# Nanobody design against a bacterial RelE/ParE family toxin

The target was a bacterial type II toxin-antitoxin system RelE/ParE family toxin.

Target sequence: MSNKQERVFHKGQSRIILFAINENSCPAEDFLENELSKAERAKIAAIIKRYAEFGKINNRKQFKKIEGEDFWEFKSFQIRIFCYFKTEGRVVLTHGCKKKDQKLRRAEIERMKRIKMEYEKEDEQ

Starting nanobody, numbered sequentially along the chain: QVQLQESGGGLVQAGGSLRLSCAASERTFRLYNMGWFRQGPGKEREFAAAINHSGGSTYYADSVKGRFTISRDNDKNTVYLQMNSLKPDDTAVYYCAAANNYDWELMSNPSNVDYWGQGTQVTVSS

Predicted starting complex, target first:
């Protein structure tokens, strides 16, 4: 079995939250560190950690499946962090953005798919 | 499994400098946040410095800020602690630490450290 190391956001009782990484970047971590104030980061991080501990968030203003896709989003006000599920309780954060309105743009959907594809290709090597 | 090995400890006069190194045996070293802790005589192990996995951010205990500099070379799987203006109170066993957790500043709490080195003695004489 491969001993490939995972970049961990948080290990909760119900879920293990990982960052998707590629050779030179970690888009979700870069977003958290470079695009958010300390207060904004704390709020969205708390939401993700709560999901990791309990495996659910009933409030659709905080966690929601993206219609028509096998992706989900964590939400705090204008902040979105996108993810998908893997086996063994893993949830992989792809990237984040600040939304200017309520609608998810096609470009973000394509970006999360590309990040997943690149990450899983490297993970399998 | 990460194996960490410190080196560079020794005896130095007050006001002097030492550079500690910590070599890691793990190919995915670049995924780990790294830090240094120290344990002086009769004291509990205390945080000294941390650096995130990319090397872009550092965090220091107040007692060493301005005098110590943590850095890393991900190509050599090595983290360094440059210690300048050493004081007798800096006398301690220094431990390399590694953690795989986003909240890298929280590794200042030893319970958040995933792997420890064996330690290297630094003695600062007056």
């Amino acid at each position: 079995m491969s001993n490939k190391q995972e970049r961990v956001f948080h290990k909760g009782q119900s879920r293990i939250i990982l960052f998707a990484i590629n050779e030179n970047s970690c888009p979700a971590e870069d977003f958290l560190e470079n695009e958010l104030s300390k207060a904004e980061r704390a709020k969205i991080a708390a939401i993700i950690k709560r999901y990791a501990e309990f495996g659910k968030i009933n409030n659709r203003k905080q966690f929601k499946k993206i219609e028509g896709e096998d992706f989900w989003e964590f939400k705090s006000f204008q902040i979105r962090i996108f993810c998908y599920f893997k086996t063994e309780g893993r949830v992989v954060l792809t990237h984040g953005c600040k939304k200017k309105d309520q609608k998810l743009r096609r470009a973000e959907i394509e970006r999360m798919k590309r990040i997943k594809m690149e990450y899983e290709k490297e993970d399998e090597q | 499994q990460v194996q960490l090995q410190e080196s560079g400890g020794g005896l130095v006069q007050a006001g002097g400098s030492l550079r500690l190194s910590c070599a890691a045996s793990e190919r995915t070293f670049r995924l780990y946040n790294m830090g240094w802790f120290r344990q002086g005589p009769g004291k509990e192990r205390e945080f000294a410095a941390a650096i995130n996995h990319s090397g872009g951010s550092t965090y220091y205990a107040d007692s060493v800020k301005g005098r110590f500099t943590i850095s890393r070379d991900n190509d050599k799987n090595t983290v360094y602690l440059q210690m300048n203006s050493l004081k007798p109170d800096d006398t301690a066993v220094y431990y390399c630490a590694a953690a795989n957790n986003y909240d890298w500043e929280l590794m200042s709490n030893p319970s958040n450290v995933d792997y420890w080195g064996q330690g290297t003695q630094v003695t600062v004489s007056s």

All structures here were predicted, and the binding outcomes were computed from their interfaces rather than measured.

## 1. N101D

Following N101D in CDR3, the target was predicted to be bound less well than by the starting design. The binder's Asn101 had only grazed target Arg7, Val8 and Phe9, and the aspartate variant could not be placed reliably. A negative charge may have been unwelcome there, although such light contacts explained little.

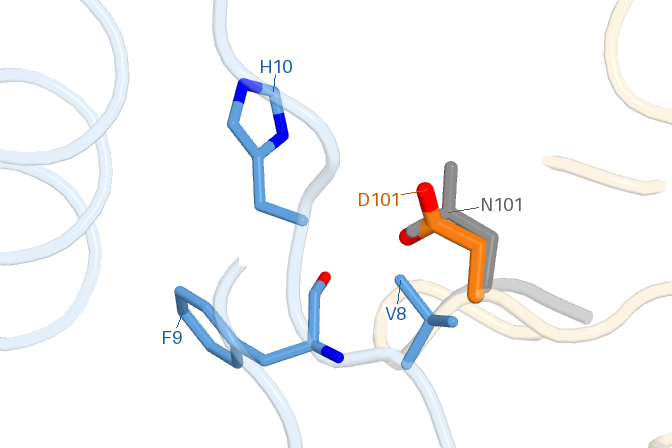
N101D beside target Val8, Phe9 and His10, with the old side chain gray, the new one orange and target residues blue. Each close-up shows one of several predicted models, with close polar atoms joined by dashes; a bond that most other predictions lack is treated as absent in the text.

## 2. L31F and N100Q

Consider L31F with N100Q, which together worsened predicted binding and left the pose uncertain. In CDR1, Leu31 had rested against target Gln5 and Ile21, while in CDR3, Asn100 had hydrogen-bonded to the backbone of target Glu6 and Val8. Both replacements were larger and may have fitted this target loop poorly, but their effects could not be separated.

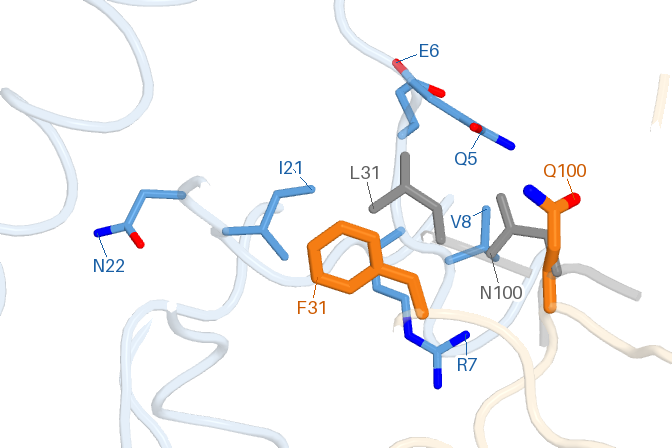
L31F and N100Q near target Gln5, Glu6, Arg7, Val8 and Ile21.

## 3. N100S and Y102M

N100S and Y102M yielded a binder predicted to grip the target less firmly than the starting design, with no dependable pose. The Tyr102 ring had nestled among target Phe9, Phe19, Glu29, Leu32, Glu33 and Arg41. Flexible methionine may have filled that space poorly, or serine may have been too short to reach Asn100's backbone partners.

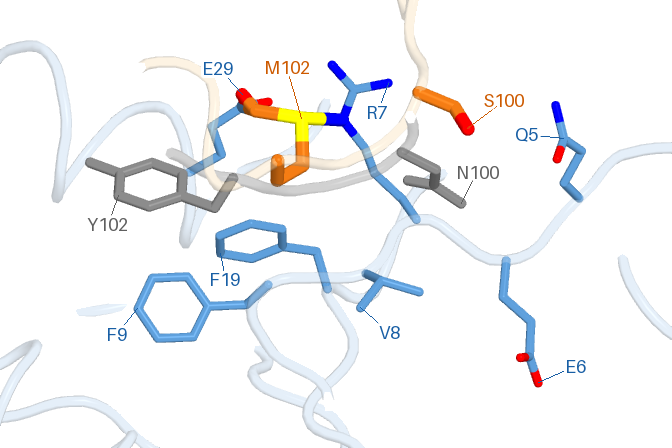
Y102M and N100S near target Glu6, Val8, Phe9, Phe19 and Glu29.

## 4. R27N and Y102F

Following R27N and Y102F, the target was predicted to be bound better, and both mutations were carried forward. Binder position 27, in CDR1, made no stable contact before or after. Phe102 kept tyrosine's packing partners and gave up the hydrogen bond to target Glu33, while its backbone now bonded to target Phe9 as well as Val8. Binder Tyr32 lost its hydrogen bond to target Gln5. A plain ring may have suited the partly hydrophobic pocket, but neither mutation was tested alone.

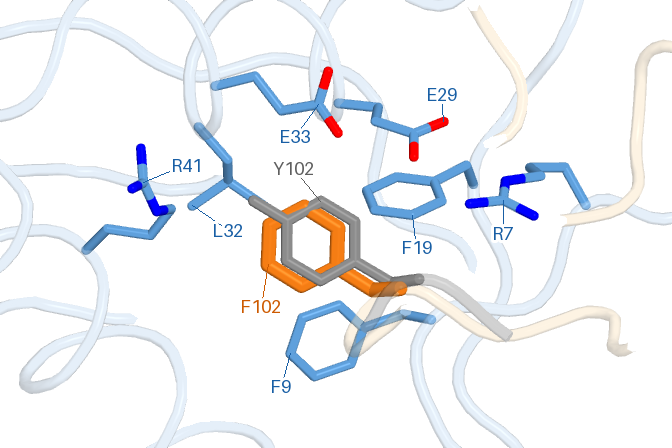
Y102F among target Phe9, Phe19, Glu29, Leu32, Glu33 and Arg41.

## 5. N33I

Consider N33I in CDR1, which weakened predicted binding relative to the best design so far. Asn33 had just brushed target Arg7, and isoleucine made no lasting contact. Arg7 lost hydrogen bonds to the binder's Leu31, Asn100 and Asn101, while gaining one to the Arg30 backbone and packing against Leu31. The small polar asparagine probably helped maintain the network around Arg7.

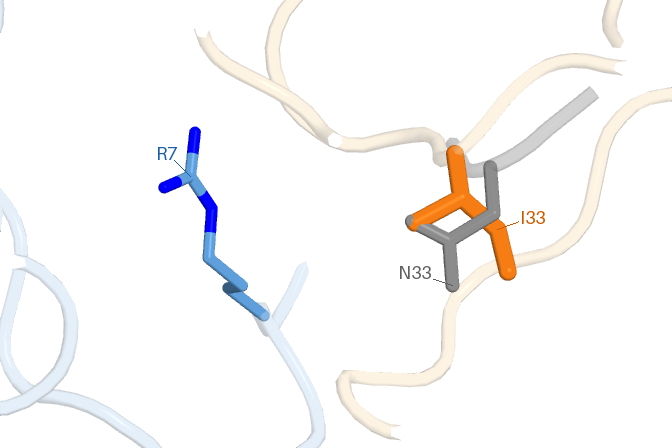
N33I near target Arg7.

## 6. H53R and N100P

H53R and N100P yielded a candidate predicted to hold the target far less firmly than the best design so far, and its placement was unreliable. In CDR2, His53 had lain against target Arg7 and Glu29, hydrogen-bonding to the latter. Asn100 had bonded to Arg7 and the backbone of Glu6 and Val8. Proline cannot donate hydrogen bonds and constrains a loop, but this pair alone could not show which mutation was responsible.

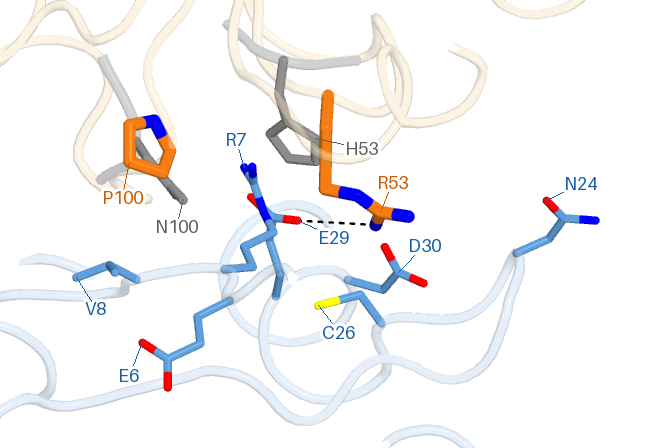
H53R and N100P near target Glu6, Arg7, Val8 and Glu29.

## 7. N33V and F102L

Following N33V and F102L, predicted binding was much poorer than for the best design so far, and no convincing complex emerged. Leucine kept position 102 hydrophobic but lacked the flat ring that had met target Phe9 and Phe19. Valine removed the polar side chain near target Arg7. Either loss could have mattered.

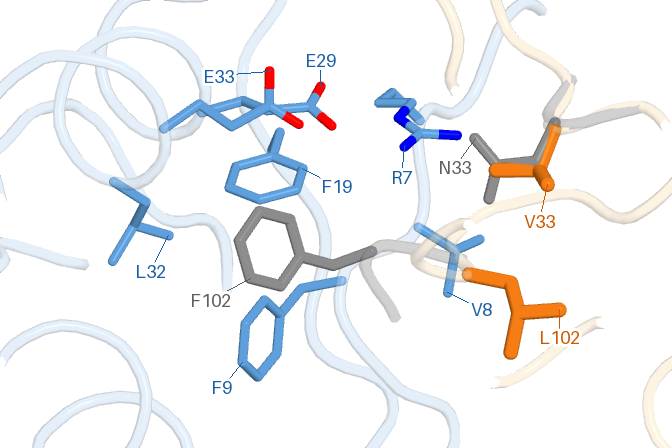
F102L and N33V laid onto the earlier design's pose, near target Arg7, Phe9, Phe19 and Leu32.

## 8. S54Y

Consider S54Y in CDR2, which sharply worsened predicted binding. Ser54 had made no consistent target contact, so lost interactions did not explain why the pose became uncertain. A bulky tyrosine may have crowded the nearby target helix bearing Glu29 and Glu33.

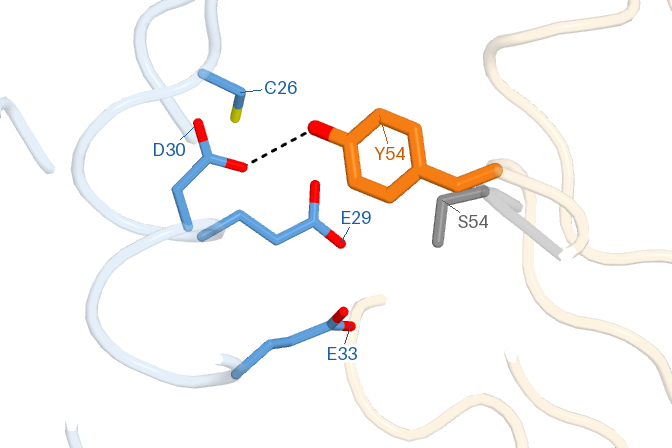
S54Y near target Cys26, Glu29, Asp30 and Glu33.

## 9. F102H

F102H yielded a binder expected to grip far less firmly than the best design so far, without a trustworthy pose. This mutation isolated position 102. Histidine is aromatic but smaller and more polar than phenylalanine, suggesting that target Phe9, Phe19 and Leu32 needed a larger, more hydrophobic ring.

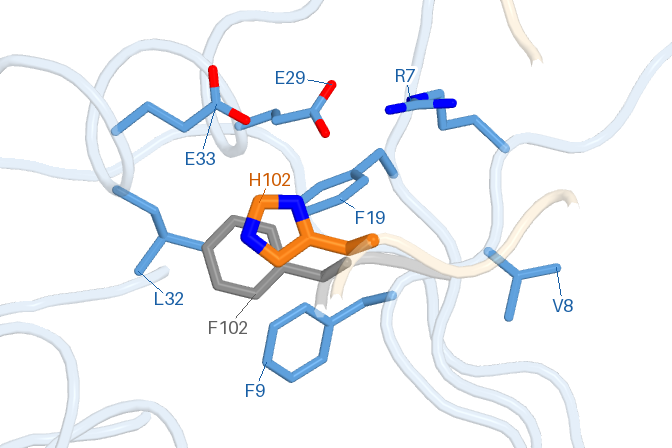
F102H among target Phe9, Phe19, Glu29, Leu32 and Glu33.

## 10. N33I and F102N

Following N33I and F102N, the target was predicted to be bound far worse than by the best design so far, and the binder's position was unresolved. N33I alone had caused a smaller decline. The further loss probably came from replacing the ring beside target Phe9 and Phe19 with a short polar amide.

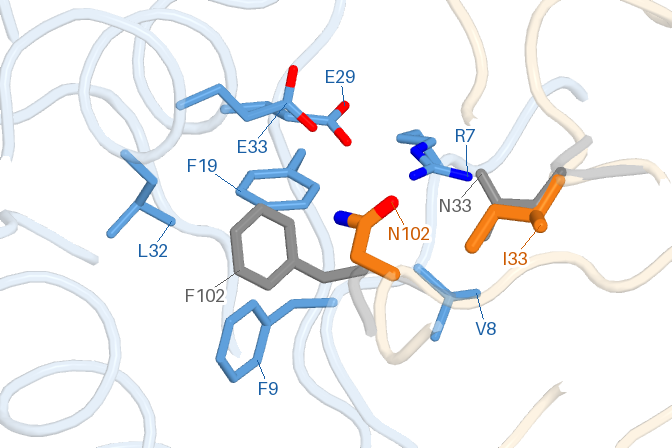
F102N and N33I laid onto the earlier design's pose, near target Arg7, Phe9, Phe19 and Leu32.

## 11. R30S

Consider R30S in CDR1, which reduced predicted binding. Arg30 had hydrogen-bonded to target Gln5 in the best design so far, and the serine variant had no reliable pose. The much shorter side chain probably could not make the same reach.

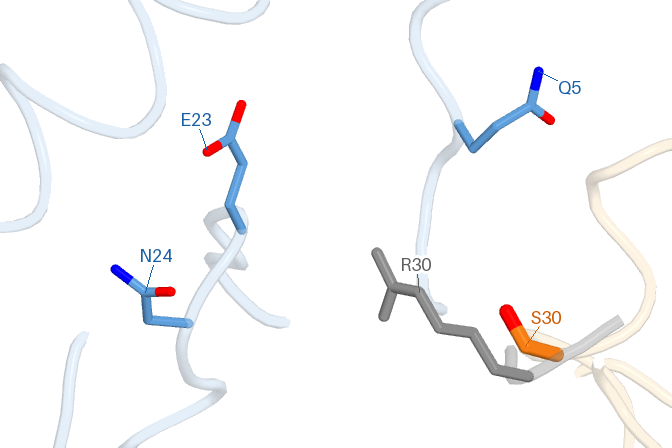
R30S near target Gln5, Glu23 and Asn24.

## 12. T28V

T28V in CDR1 yielded a binder predicted to grip more firmly, and it became the best design so far. Thr28 had leaned on target Gln5, whereas valine, similar in shape but lacking the hydroxyl, made no persistent contact. The contacts did not explain the gain.

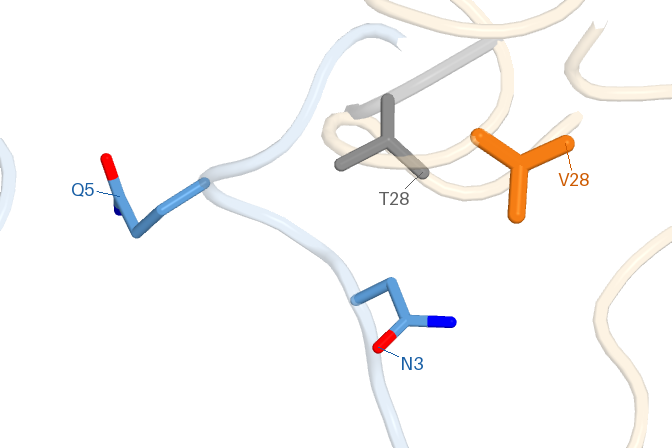
T28V near target Asn3 and Gln5.

## 13. N101A

Following N101A, predicted binding fell far below that of the best design so far, with no credible pose. Asn101 had bonded to target Arg7 through its backbone, which alanine could in principle also do. Since aspartate had fared poorly too, the neutral amide may have helped hold CDR3 in shape.

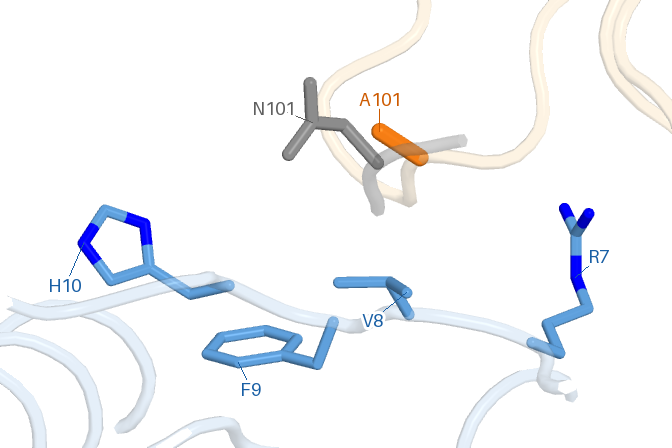
N101A near target Arg7, Val8, Phe9 and His10.

## 14. D103R

Consider D103R in CDR3, which greatly worsened predicted binding and left the complex uncertain. Asp103 had formed a salt bridge with target Lys49. Reversing the charge probably replaced that attraction with repulsion, besides adding bulk.

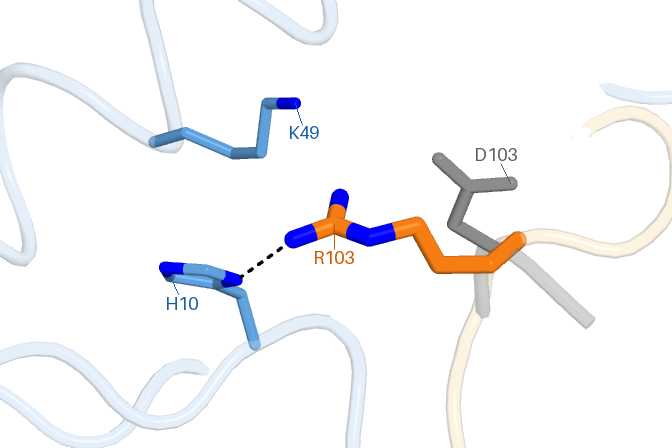
D103R near target His10 and Lys49.

## 15. N27D

N27D yielded a binder predicted to grip about as firmly as the best design so far, and it was not retained. Asn27 had by then come to rest against target Lys4, while aspartate only skimmed Gln5. No salt bridge to the lysine appeared, suggesting that this peripheral position had little use for the charge.

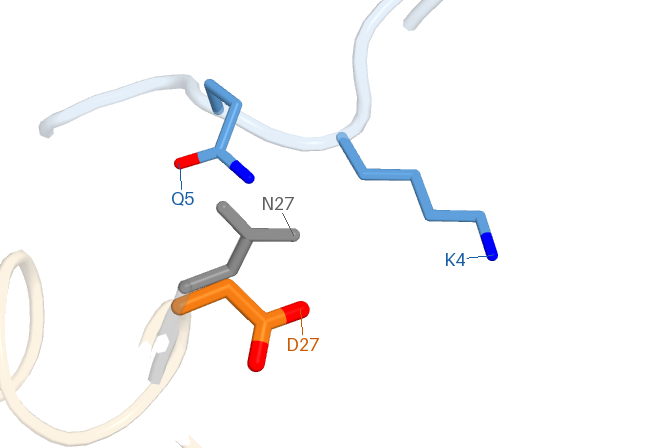
N27D near target Lys4 and Gln5.

## 16. Y115F

Following Y115F in CDR3, the target was predicted to be bound about as well as before, so Tyr115 stayed. Neither ring engaged the target consistently, which probably made the hydroxyl dispensable. Binder Asn27 gained contact with target Gln5, to no evident benefit.

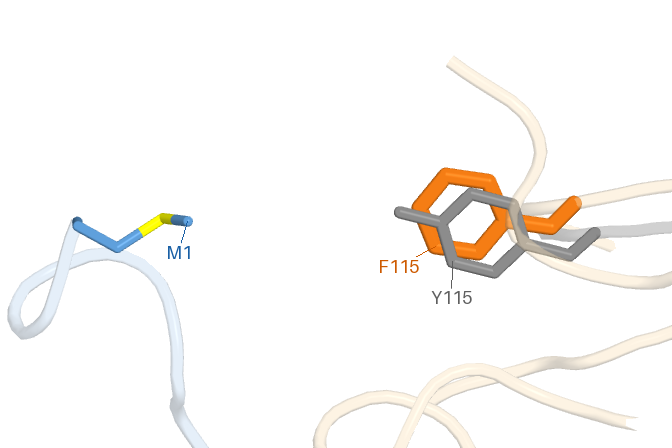
Y115F with target Met1.

## 17. H53R

Consider H53R alone, which greatly improved predicted binding over the best design so far and was kept. His53 had hydrogen-bonded to target Arg7 and Glu29. Arginine formed a salt bridge with Glu29 and still lay against Arg7, which binder Leu31 now also packed against. The salt bridge apparently outweighed the closeness of the like-charged arginines. This pointed to N100P as the likely problem in candidate 6, although that candidate also lacked T28V.

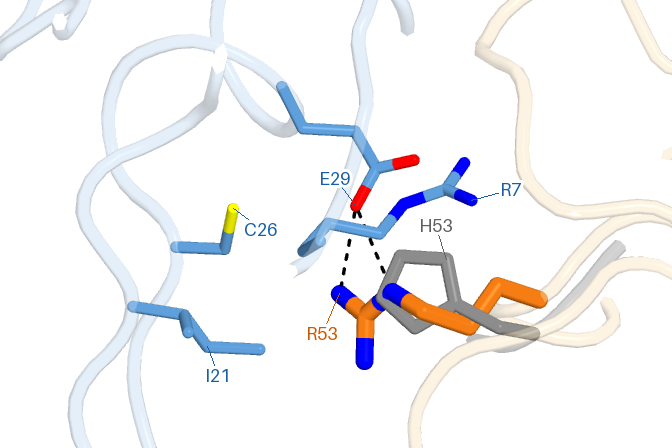
H53R near target Arg7, Ile21, Cys26 and Glu29.

## The best design

The best design overall carried R27N, T28V, H53R and Y102F. It was predicted to bind far better than the starting design, with a confidently modelled interface.

Final sequence: QVQLQESGGGLVQAGGSLRLSCAASENVFRLYNMGWFRQGPGKEREFAAAINRSGGSTYYADSVKGRFTISRDNDKNTVYLQMNSLKPDDTAVYYCAAANNFDWELMSNPSNVDYWGQGTQVTVSS

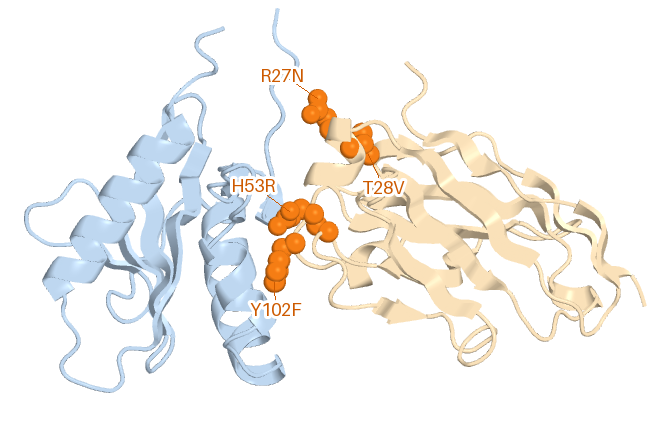
The final complex, with the target pale blue, the binder pale orange and side chains that differ from the start as orange spheres.

## What this target wants from a binder

The predictions favored a large hydrophobic ring at binder position 102, set among target Phe9, Phe19 and Leu32, with its backbone paired to Val8 and Phe9. At position 53 they favored arginine, a long positive side chain that reached target Glu29.

Along the target's Gln5 to Val8 loop, they favored keeping binder Leu31 for packing and Asn100 and Asn101 for hydrogen bonding, with Asn33 in apparent support, although positions 31 and 100 were changed only in pairs. Small polar Asn52 and Ser54 hydrogen-bonded to target Glu33 in the final model. Arg30 and Asp103 were also worth keeping, though their earlier bonds were not among the final model's main contacts. Valine was preferred at 28 for unclear reasons, and positions 27 and 115 tolerated the modest changes tried.

The predictions argued against a smaller or more polar replacement for Phe102, bulk at 54, positive charge at 103, branched hydrophobic residues at 33, serine at 30, aspartate or alanine at 101, and probably proline at 100.